Substitutions in a nanobody against a bacterial monooxygenase

The target is an antibiotic biosynthesis monooxygenase from a Chloroflexota bacterium. Its site is formed mainly by two helical stretches that mix aromatic and aliphatic side chains with charged and polar ones.

Target sequence: MAEVAIVRRVFLLPGREADALAWLHHTEPLRRAAGQTRQFVVRGLIDSHEYQWIQFWRSYEAYDTWRRGPTRADLNDQRGRFMTHEPTRAYDVVE

Starting nanobody: EVQLVESGGGLVQAGGSLRLSCVASGITVSGRFLAWYRQPPGNERDWVATIVKKSLVYADSVKGRFTVSRDNAKNTLYLQMNSLEPEDTATYYCWDHEASIWGQGTLVTVSS

Structure prediction before any mutation:
């Protein structure tokens, strides 16, 4: 099974940046329990309102199971309070 | 003003049980993203379990031994800890994501 990268551009809502970053941090253990291996949250150097949420998962199957599962659904109900996002893009890790 | 107050910690023999409480004020626990963390002596704070809406997720090290529940009428989050081991020794904290606050913690010491 090949490790994958799951990348999503997010925009943190004004005045809610600290809450959004805390959400991303404190939800990570739940993703790790489902097969996420690590994540990075990076902020645009040109547009400081733009972030990239970069996740690595042990396999696409693990990510897809998480994506369709009830825990992710429960978390998504809260995420919209803090950020908006673009569609996810998925990549194989080749190096 | 949001406050979380943990209680129920203490000294317990290995194999024993404890129930921790996290009483909330200024928020309603129903449906809320709440978590238990613990900090072993001299170590970083480790995730234990999370409850969000109906979803319950546990760290592998506690799965099957610890149970999270909430009592909406008492506005309280519980952590039932069974089959305690010396490595469960830590200060236990509850965390409220929305307010980004921790409680003051309650010490659990498990002796062999």
């Amino acid at each position: 099974m090949a490790e994958v990268a799951i990348v999503r551009r997010v925009f943190l809502l004004p005045g809610r940046e600290a809450d959004a970053l805390a959400w991303l941090h404190h939800t990570e253990p739940l993703r790790r329990a489902a097969g996420q291996t690590r994540q990075f949250v990076v902020r645009g150097l040109i547009d400081s309102h733009e972030y990239q949420w970069i996740q690595f998962w042990r396999s696409y199957e693990a990510y897809d199971t998480w994506r369709r599962g009830p825990t992710r659904a429960d978390l998504n109900d809260q995420r919209g309070r803090f950020m908006t996002h673009e569609p996810t893009r998925a990549y194989d890790v080749v190096e | 003003e949001v406050q979380l107050v943990e209680s129920g910690g203490g000294l317990v023999q290995a194999g024993g049980s404890l129930r921790l409480s996290c009483v909330a004020s200024g928020i309603t626990v129903s449906g809320r993203f709440l978590a238990w963390y613990r900090q072993p002596p001299g170590n970083e704070r480790d995730w234990v379990a999370t409850i969000v809406k109906k979803s319950l997720v546990y760290a592998d090290s506690v799965k099957g031994r610890f149970t999270v529940s909430r009592d909406n009428a008492k506005n309280t989050l519980y952590l039932q800890m069974n089959s305690l081991e010396p490595e469960d020794t830590a200060t236990y904290y509850c965390w409220d994501h929305e307010a980004s606050i921790w409680g003051q913690g309650t010490l659990v010491t498990v002796s062999s």

Residues are numbered sequentially along each chain, without an antibody numbering scheme. Every structure here, and every gain, loss or lack of change in binding, is a computational estimate rather than a measurement. Each mutant is compared with the parent sequence, meaning the best design so far. Substitutions are always in the nanobody.

What happens when V52I is combined with S100D? V52 in CDR2 rests against target D74, while S100 in CDR3 grazes target D19 and A22. Predicted binding is sharply reduced, and no reliable pose emerges. Isoleucine may crowd CDR2, or aspartate may repel target D19, but the pair cannot separate these possibilities.

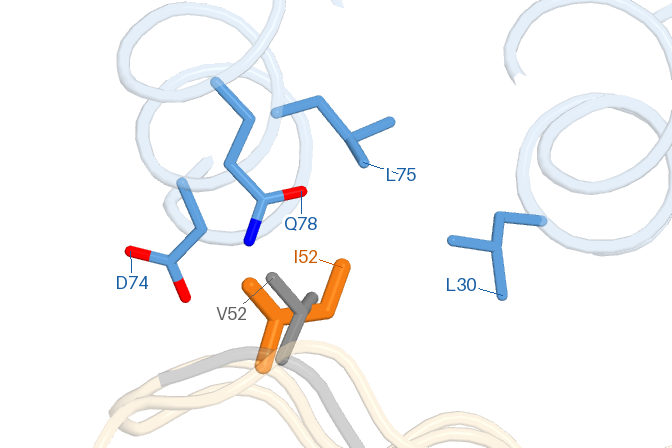
V52I near target L30, D74, L75 and Q78, with the old side chain gray, the new one orange and target residues blue. The close-ups each come from a single predicted structure, whose polar contacts are dashed; the text counts only contacts that most of the models share.

How does a mutant with S55P and H97S fare? S55 in CDR2 touches target T71 and hydrogen-bonds to D74 through both backbone and side chain, and H97 in CDR3 lies against target W23 and F82. It underperforms badly in silico, with no convincing placement. Proline lacks both of serine's hydrogen-bond donors, and serine cannot cover aromatic surface as a ring does, so either could be responsible.

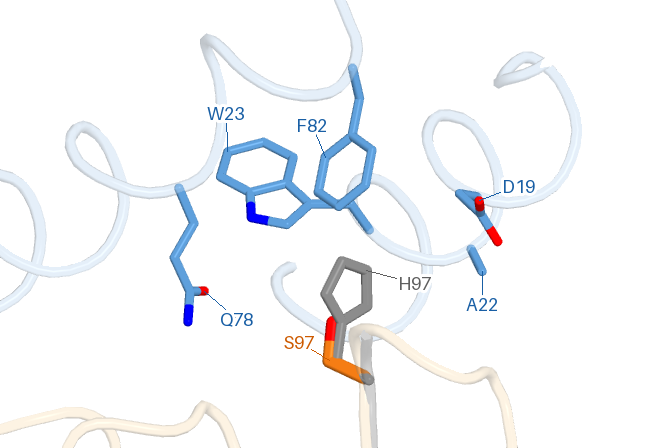
H97S, overlaid on the earlier design's pose, near target W23, Q78 and F82.

What does E98H do, given that E98 in CDR3 forms a salt bridge with target R81? Predicted binding is essentially unchanged. Histidine only brushes target R16, D19 and F82, suggesting that the salt bridge contributes little. The parent sequence stays.

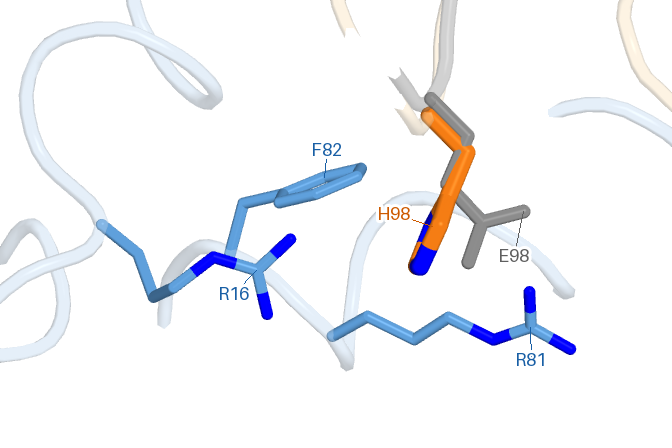
E98H with target R16, R81 and F82.

What follows from W95T, which replaces a CDR3 tryptophan lying against target H26? The mutant performs about as well as the parent sequence in silico and is not adopted. T95 makes no lasting target contact. Nanobody H97 moves from target W23 and F82 to H26, and E98 gains a hydrogen bond to target Q78, which may compensate.

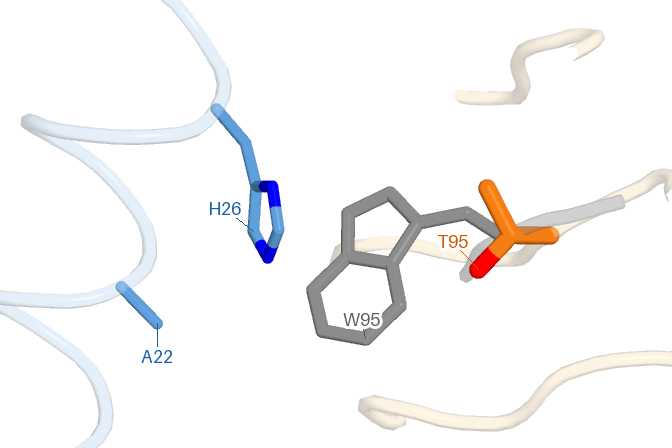
W95T with target A22 and H26.

What is the effect of S55T alone, at the serine that contacts target T71 and D74? Predicted binding is greatly reduced, and the pose becomes uncertain. Threonine keeps the hydroxyl, so its added methyl branch probably crowds the site or disfavors the loop's shape.

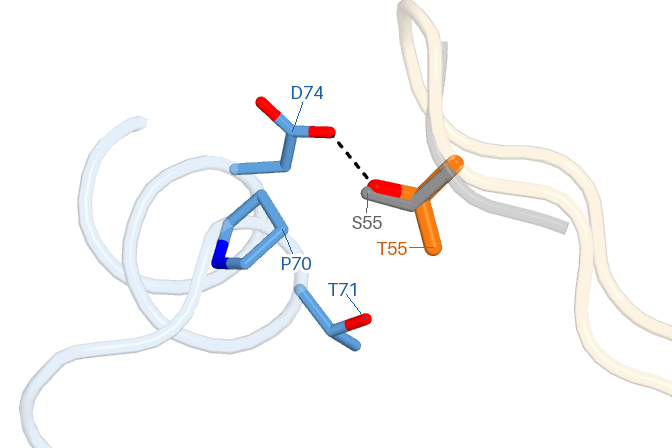
S55T with target P70, T71 and D74.

What if V52K and S100R put positive charges where valine meets target D74 and serine skims target D19 and A22? The mutant heavily underperforms in silico and finds no dependable pose. Despite the nearby aspartates, one or both long side chains may not fit.

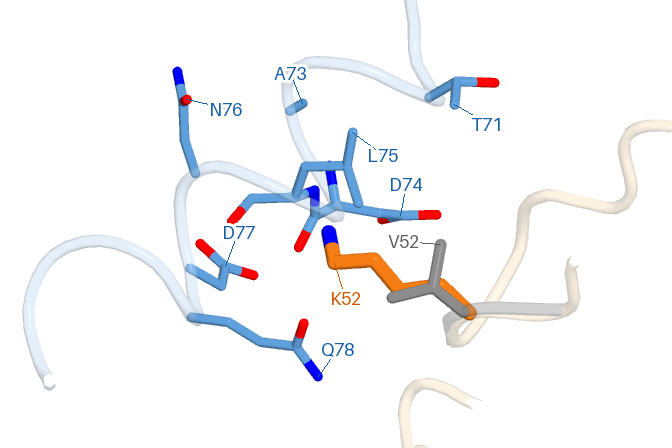
V52K, overlaid on the earlier design's pose, near target T71, D74, L75 and D77.

How do H97F and E98Q act together, replacing the histidine on target W23 and F82 and the glutamate paired with target R81? Predicted binding is improved, and this mutant becomes the parent sequence. F97 settles against target H26 and T27, while Q98 hydrogen-bonds to R81. Nearby, nanobody Y37 adds packing on target H26 and W95 on A22, although S55 loses a hydrogen bond to target D74. A more hydrophobic ring may suit this helix face, but neither substitution is isolated.

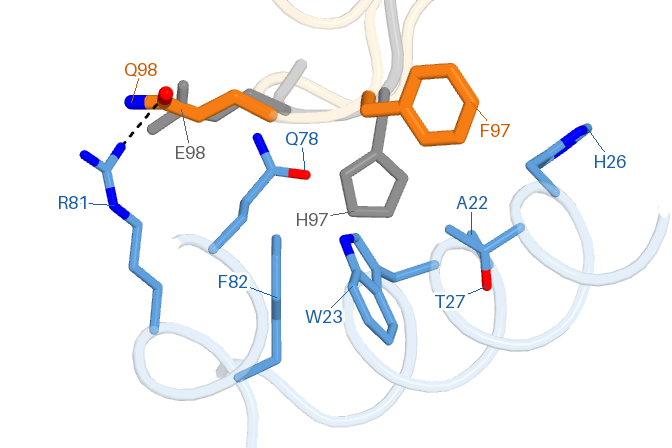
H97F and E98Q with target W23, H26, T27 and R81.

What comes of pairing F33H with V52K? F33 in CDR1 covers target D74, L75 and Q78, and V52 also touches D74. Predicted binding is severely reduced, with no credible pose. Both substitutions bring polarity to neighboring hydrophobic positions, which may be costly to bury.

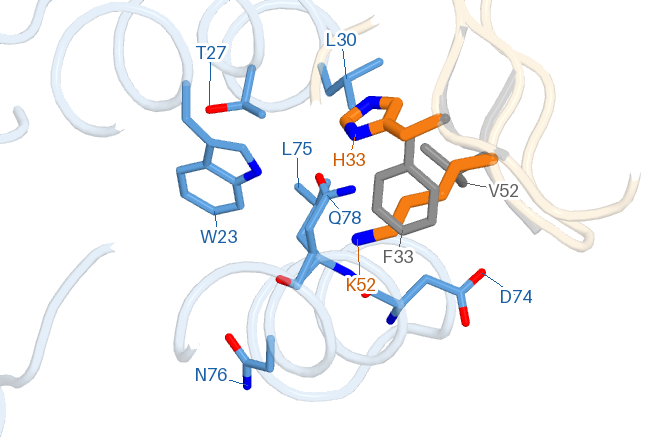
F33H and V52K, overlaid on the earlier design's pose, near target D74, L75 and Q78.

And when F33H, at that same ring on target D74, L75 and Q78, accompanies V57G, at a CDR2 valine touching target L30? This mutant also falls far below the parent sequence in silico, without a settled pose. Histidine is the common factor, but glycine removes a hydrophobic contact and may loosen the backbone, so the cause remains open.

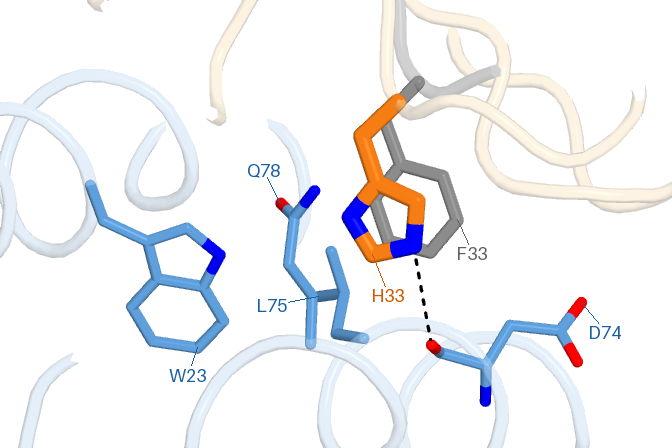
F33H with target W23, D74, L75 and Q78.

What do F33Y and F97Y do? Each adds a hydroxyl, one to the ring on target D74, L75 and Q78, the other to the ring on target H26 and T27. The mutant outperforms in silico and is the new parent sequence. Both tyrosines keep those contacts and reach target W23. Y33 hydrogen-bonds to the backbone of target D74, and Y97 to that of H26, while Q98 loses its bond to target R81. Together the hydroxyls plausibly anchor the rings to both helices.

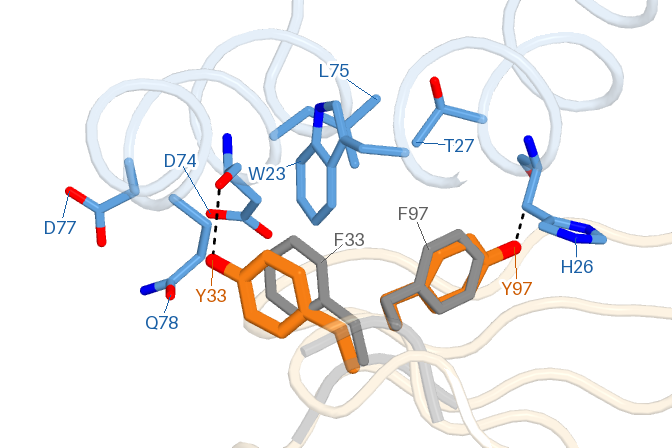
F33Y and F97Y with target W23, H26, T27, D74, L75 and Q78.

What happens with T50S and Y97F? T50 in CDR2 contacts target L30, and Y97 sits on target W23, H26 and T27, bonded to the H26 backbone. Predicted binding is much reduced, and the pose is unreliable. The mutant lacks both a methyl group and a hydroxyl, and their effects cannot be separated here.

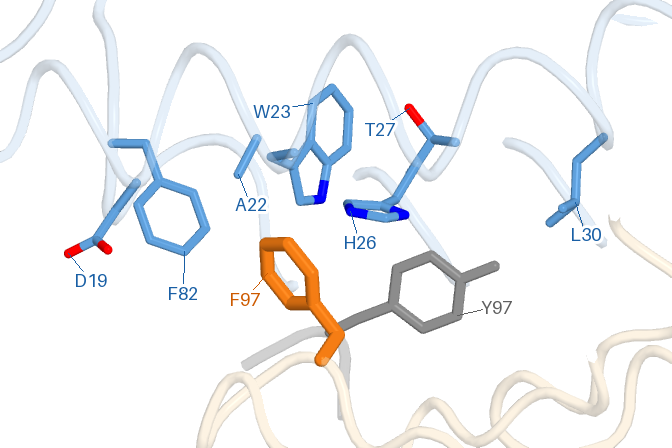
Y97F with target W23, H26, T27 and L30.

How does K53G combine with Y97A? K53 in CDR2 touches target D74, bonds to it through the backbone and forms a salt bridge with D77, while Y97 spans target W23, H26 and T27. The result is steep underperformance in silico, with no trustworthy pose. Alanine presumably leaves a gap where the ring was, and glycine may make CDR2 too flexible.

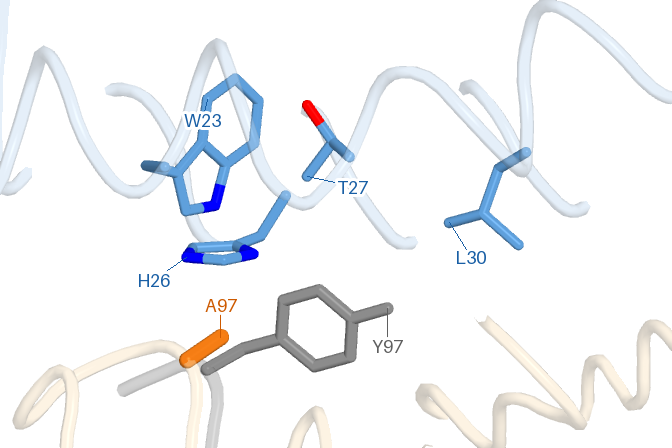
Y97A with target W23, H26, T27 and L30.

What does T50S do by itself, at the threonine against target L30? Predicted binding is again strongly reduced. Serine hardly reaches L30, and nanobody K53 and K54 lose their backbone hydrogen bonds to target D74. The methyl group seems to help seat CDR2, and its loss could suffice to explain the earlier result with Y97F.

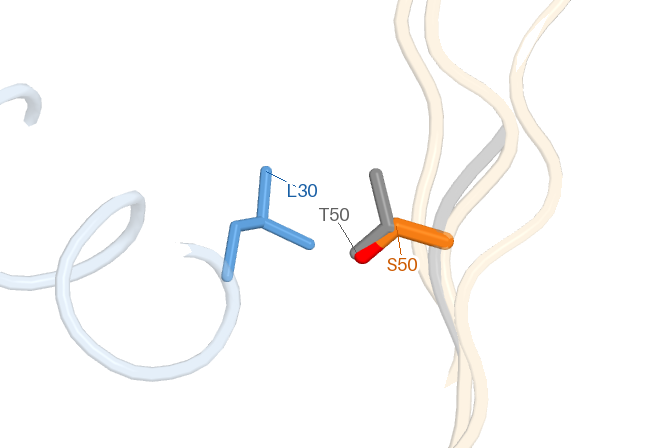
T50S with target L30.

What about S55H, where the parent sequence's serine now touches and hydrogen-bonds to target T71? It underperforms by a wide margin in silico. Histidine contacts target P70 and hydrogen-bonds to D74, but the backbone bonds from nanobody K53 and K54 to D74 disappear. As with threonine, a larger residue appears to disturb the loop.

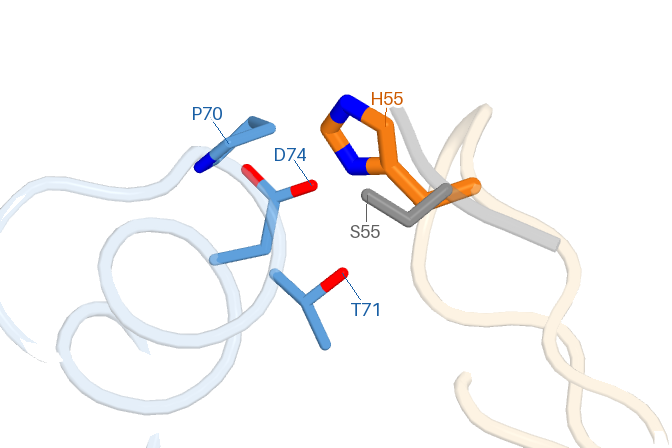
S55H with target P70, T71 and D74.

How do Y33I and S100N fare? Y33 touches target W23, D74, L75 and Q78 and bonds to the D74 backbone, while S100 lightly contacts target D19 and A22. Predicted binding is reduced. I33 loses W23 and the hydrogen bond, and nanobody K54 lets go of target D74. N100 gains a hydrogen bond to target D19, which apparently does not make up for these losses.

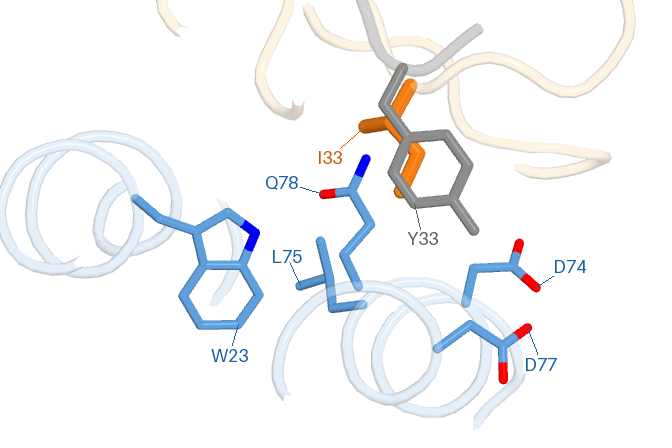
Y33I with target W23, D74, L75 and Q78.

What results from Q98T with S100H? Q98 now only skims target R16, Q78 and F82, as S100 does D19 and A22. The mutant underperforms drastically in silico, and no firm pose is found. Such light contacts do not explain so large a loss.

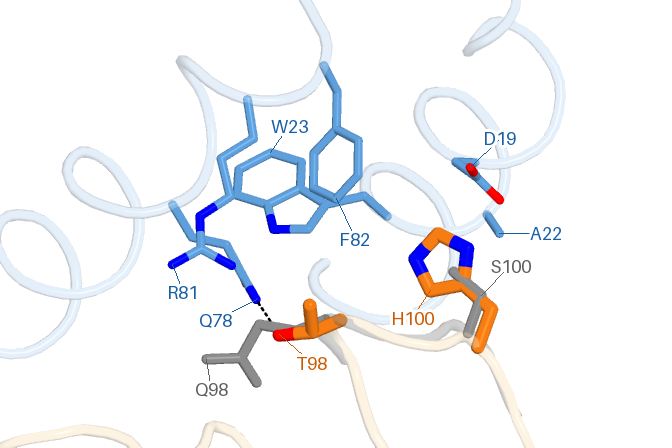
Q98T and S100H with target D19, A22, Q78 and F82.

What does K53P do to a position with a backbone bond to target D74 and a salt bridge to D77? Predicted binding is improved, and the mutant is adopted as the parent sequence. Proline gives up both interactions but still rests on D74. Nanobody K54 gains a salt bridge with target D74 and a contact with P70, and Q98 hydrogen-bonds to target Q78. Proline may hold CDR2 in a shape that positions K54 well.

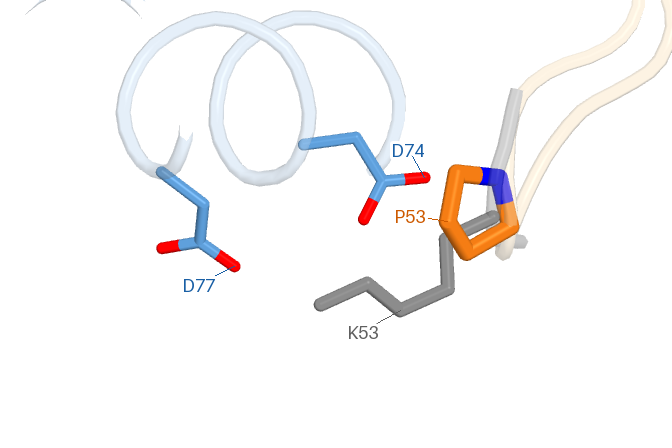
K53P with target D74 and D77.

What is the effect of Y33L, replacing the tyrosine that lies on target W23, D74, L75 and Q78 and bonds to the D74 backbone? The mutant underperforms in silico. Leucine only grazes D74, L75 and Q78, and nanobody Y97 loses contact with target W23. Like isoleucine, it probably lacks the reach and the hydroxyl to link the two helices.

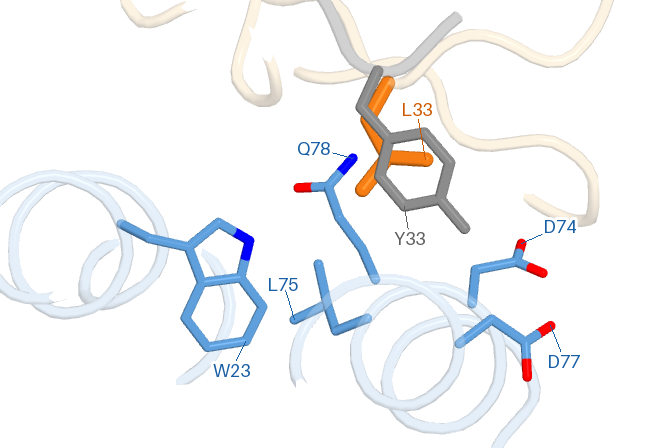
Y33L with target W23, D74, L75 and Q78.

The best design carries F33Y, K53P, H97Y and E98Q. Its predicted binding is greatly improved over the start, and its interface is modelled with confidence.

Final nanobody: EVQLVESGGGLVQAGGSLRLSCVASGITVSGRYLAWYRQPPGNERDWVATIVPKSLVYADSVKGRFTVSRDNAKNTLYLQMNSLEPEDTATYYCWDYQASIWGQGTLVTVSS

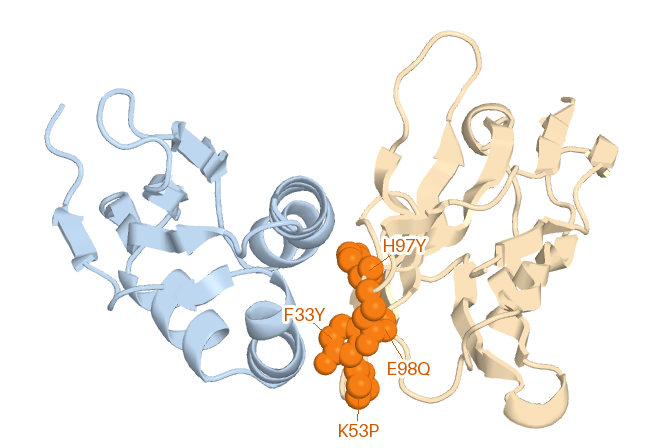
The final complex, with the target pale blue, the nanobody pale orange and side chains that differ from the start as orange spheres.

The predictions favor tyrosines at nanobody positions 33 and 97, whose rings share target W23 and whose hydroxyls bond to the target backbone at D74 and H26. Framework Y37 and W102 also meet target H26, as does W95, though replacing it was neutral in an early design. Target L30 is covered by nanobody W47, T50 and V57, and the threonine's methyl group appears important. Along target P70, T71 and D74, the favored CDR2 has valine at 52, proline at 53, lysine at 54 and a small serine at 55. Salt bridges to target D77 and R81 seem dispensable, and a neutral glutamine serves at 98.

The predictions argue against aliphatic residues at 33, serine at 50 and larger residues at 55. Histidine at 33, alanine or serine at 97, and replacements at 52, 57 and 100 also fared poorly in silico, but only in pairs, so their individual costs remain uncertain.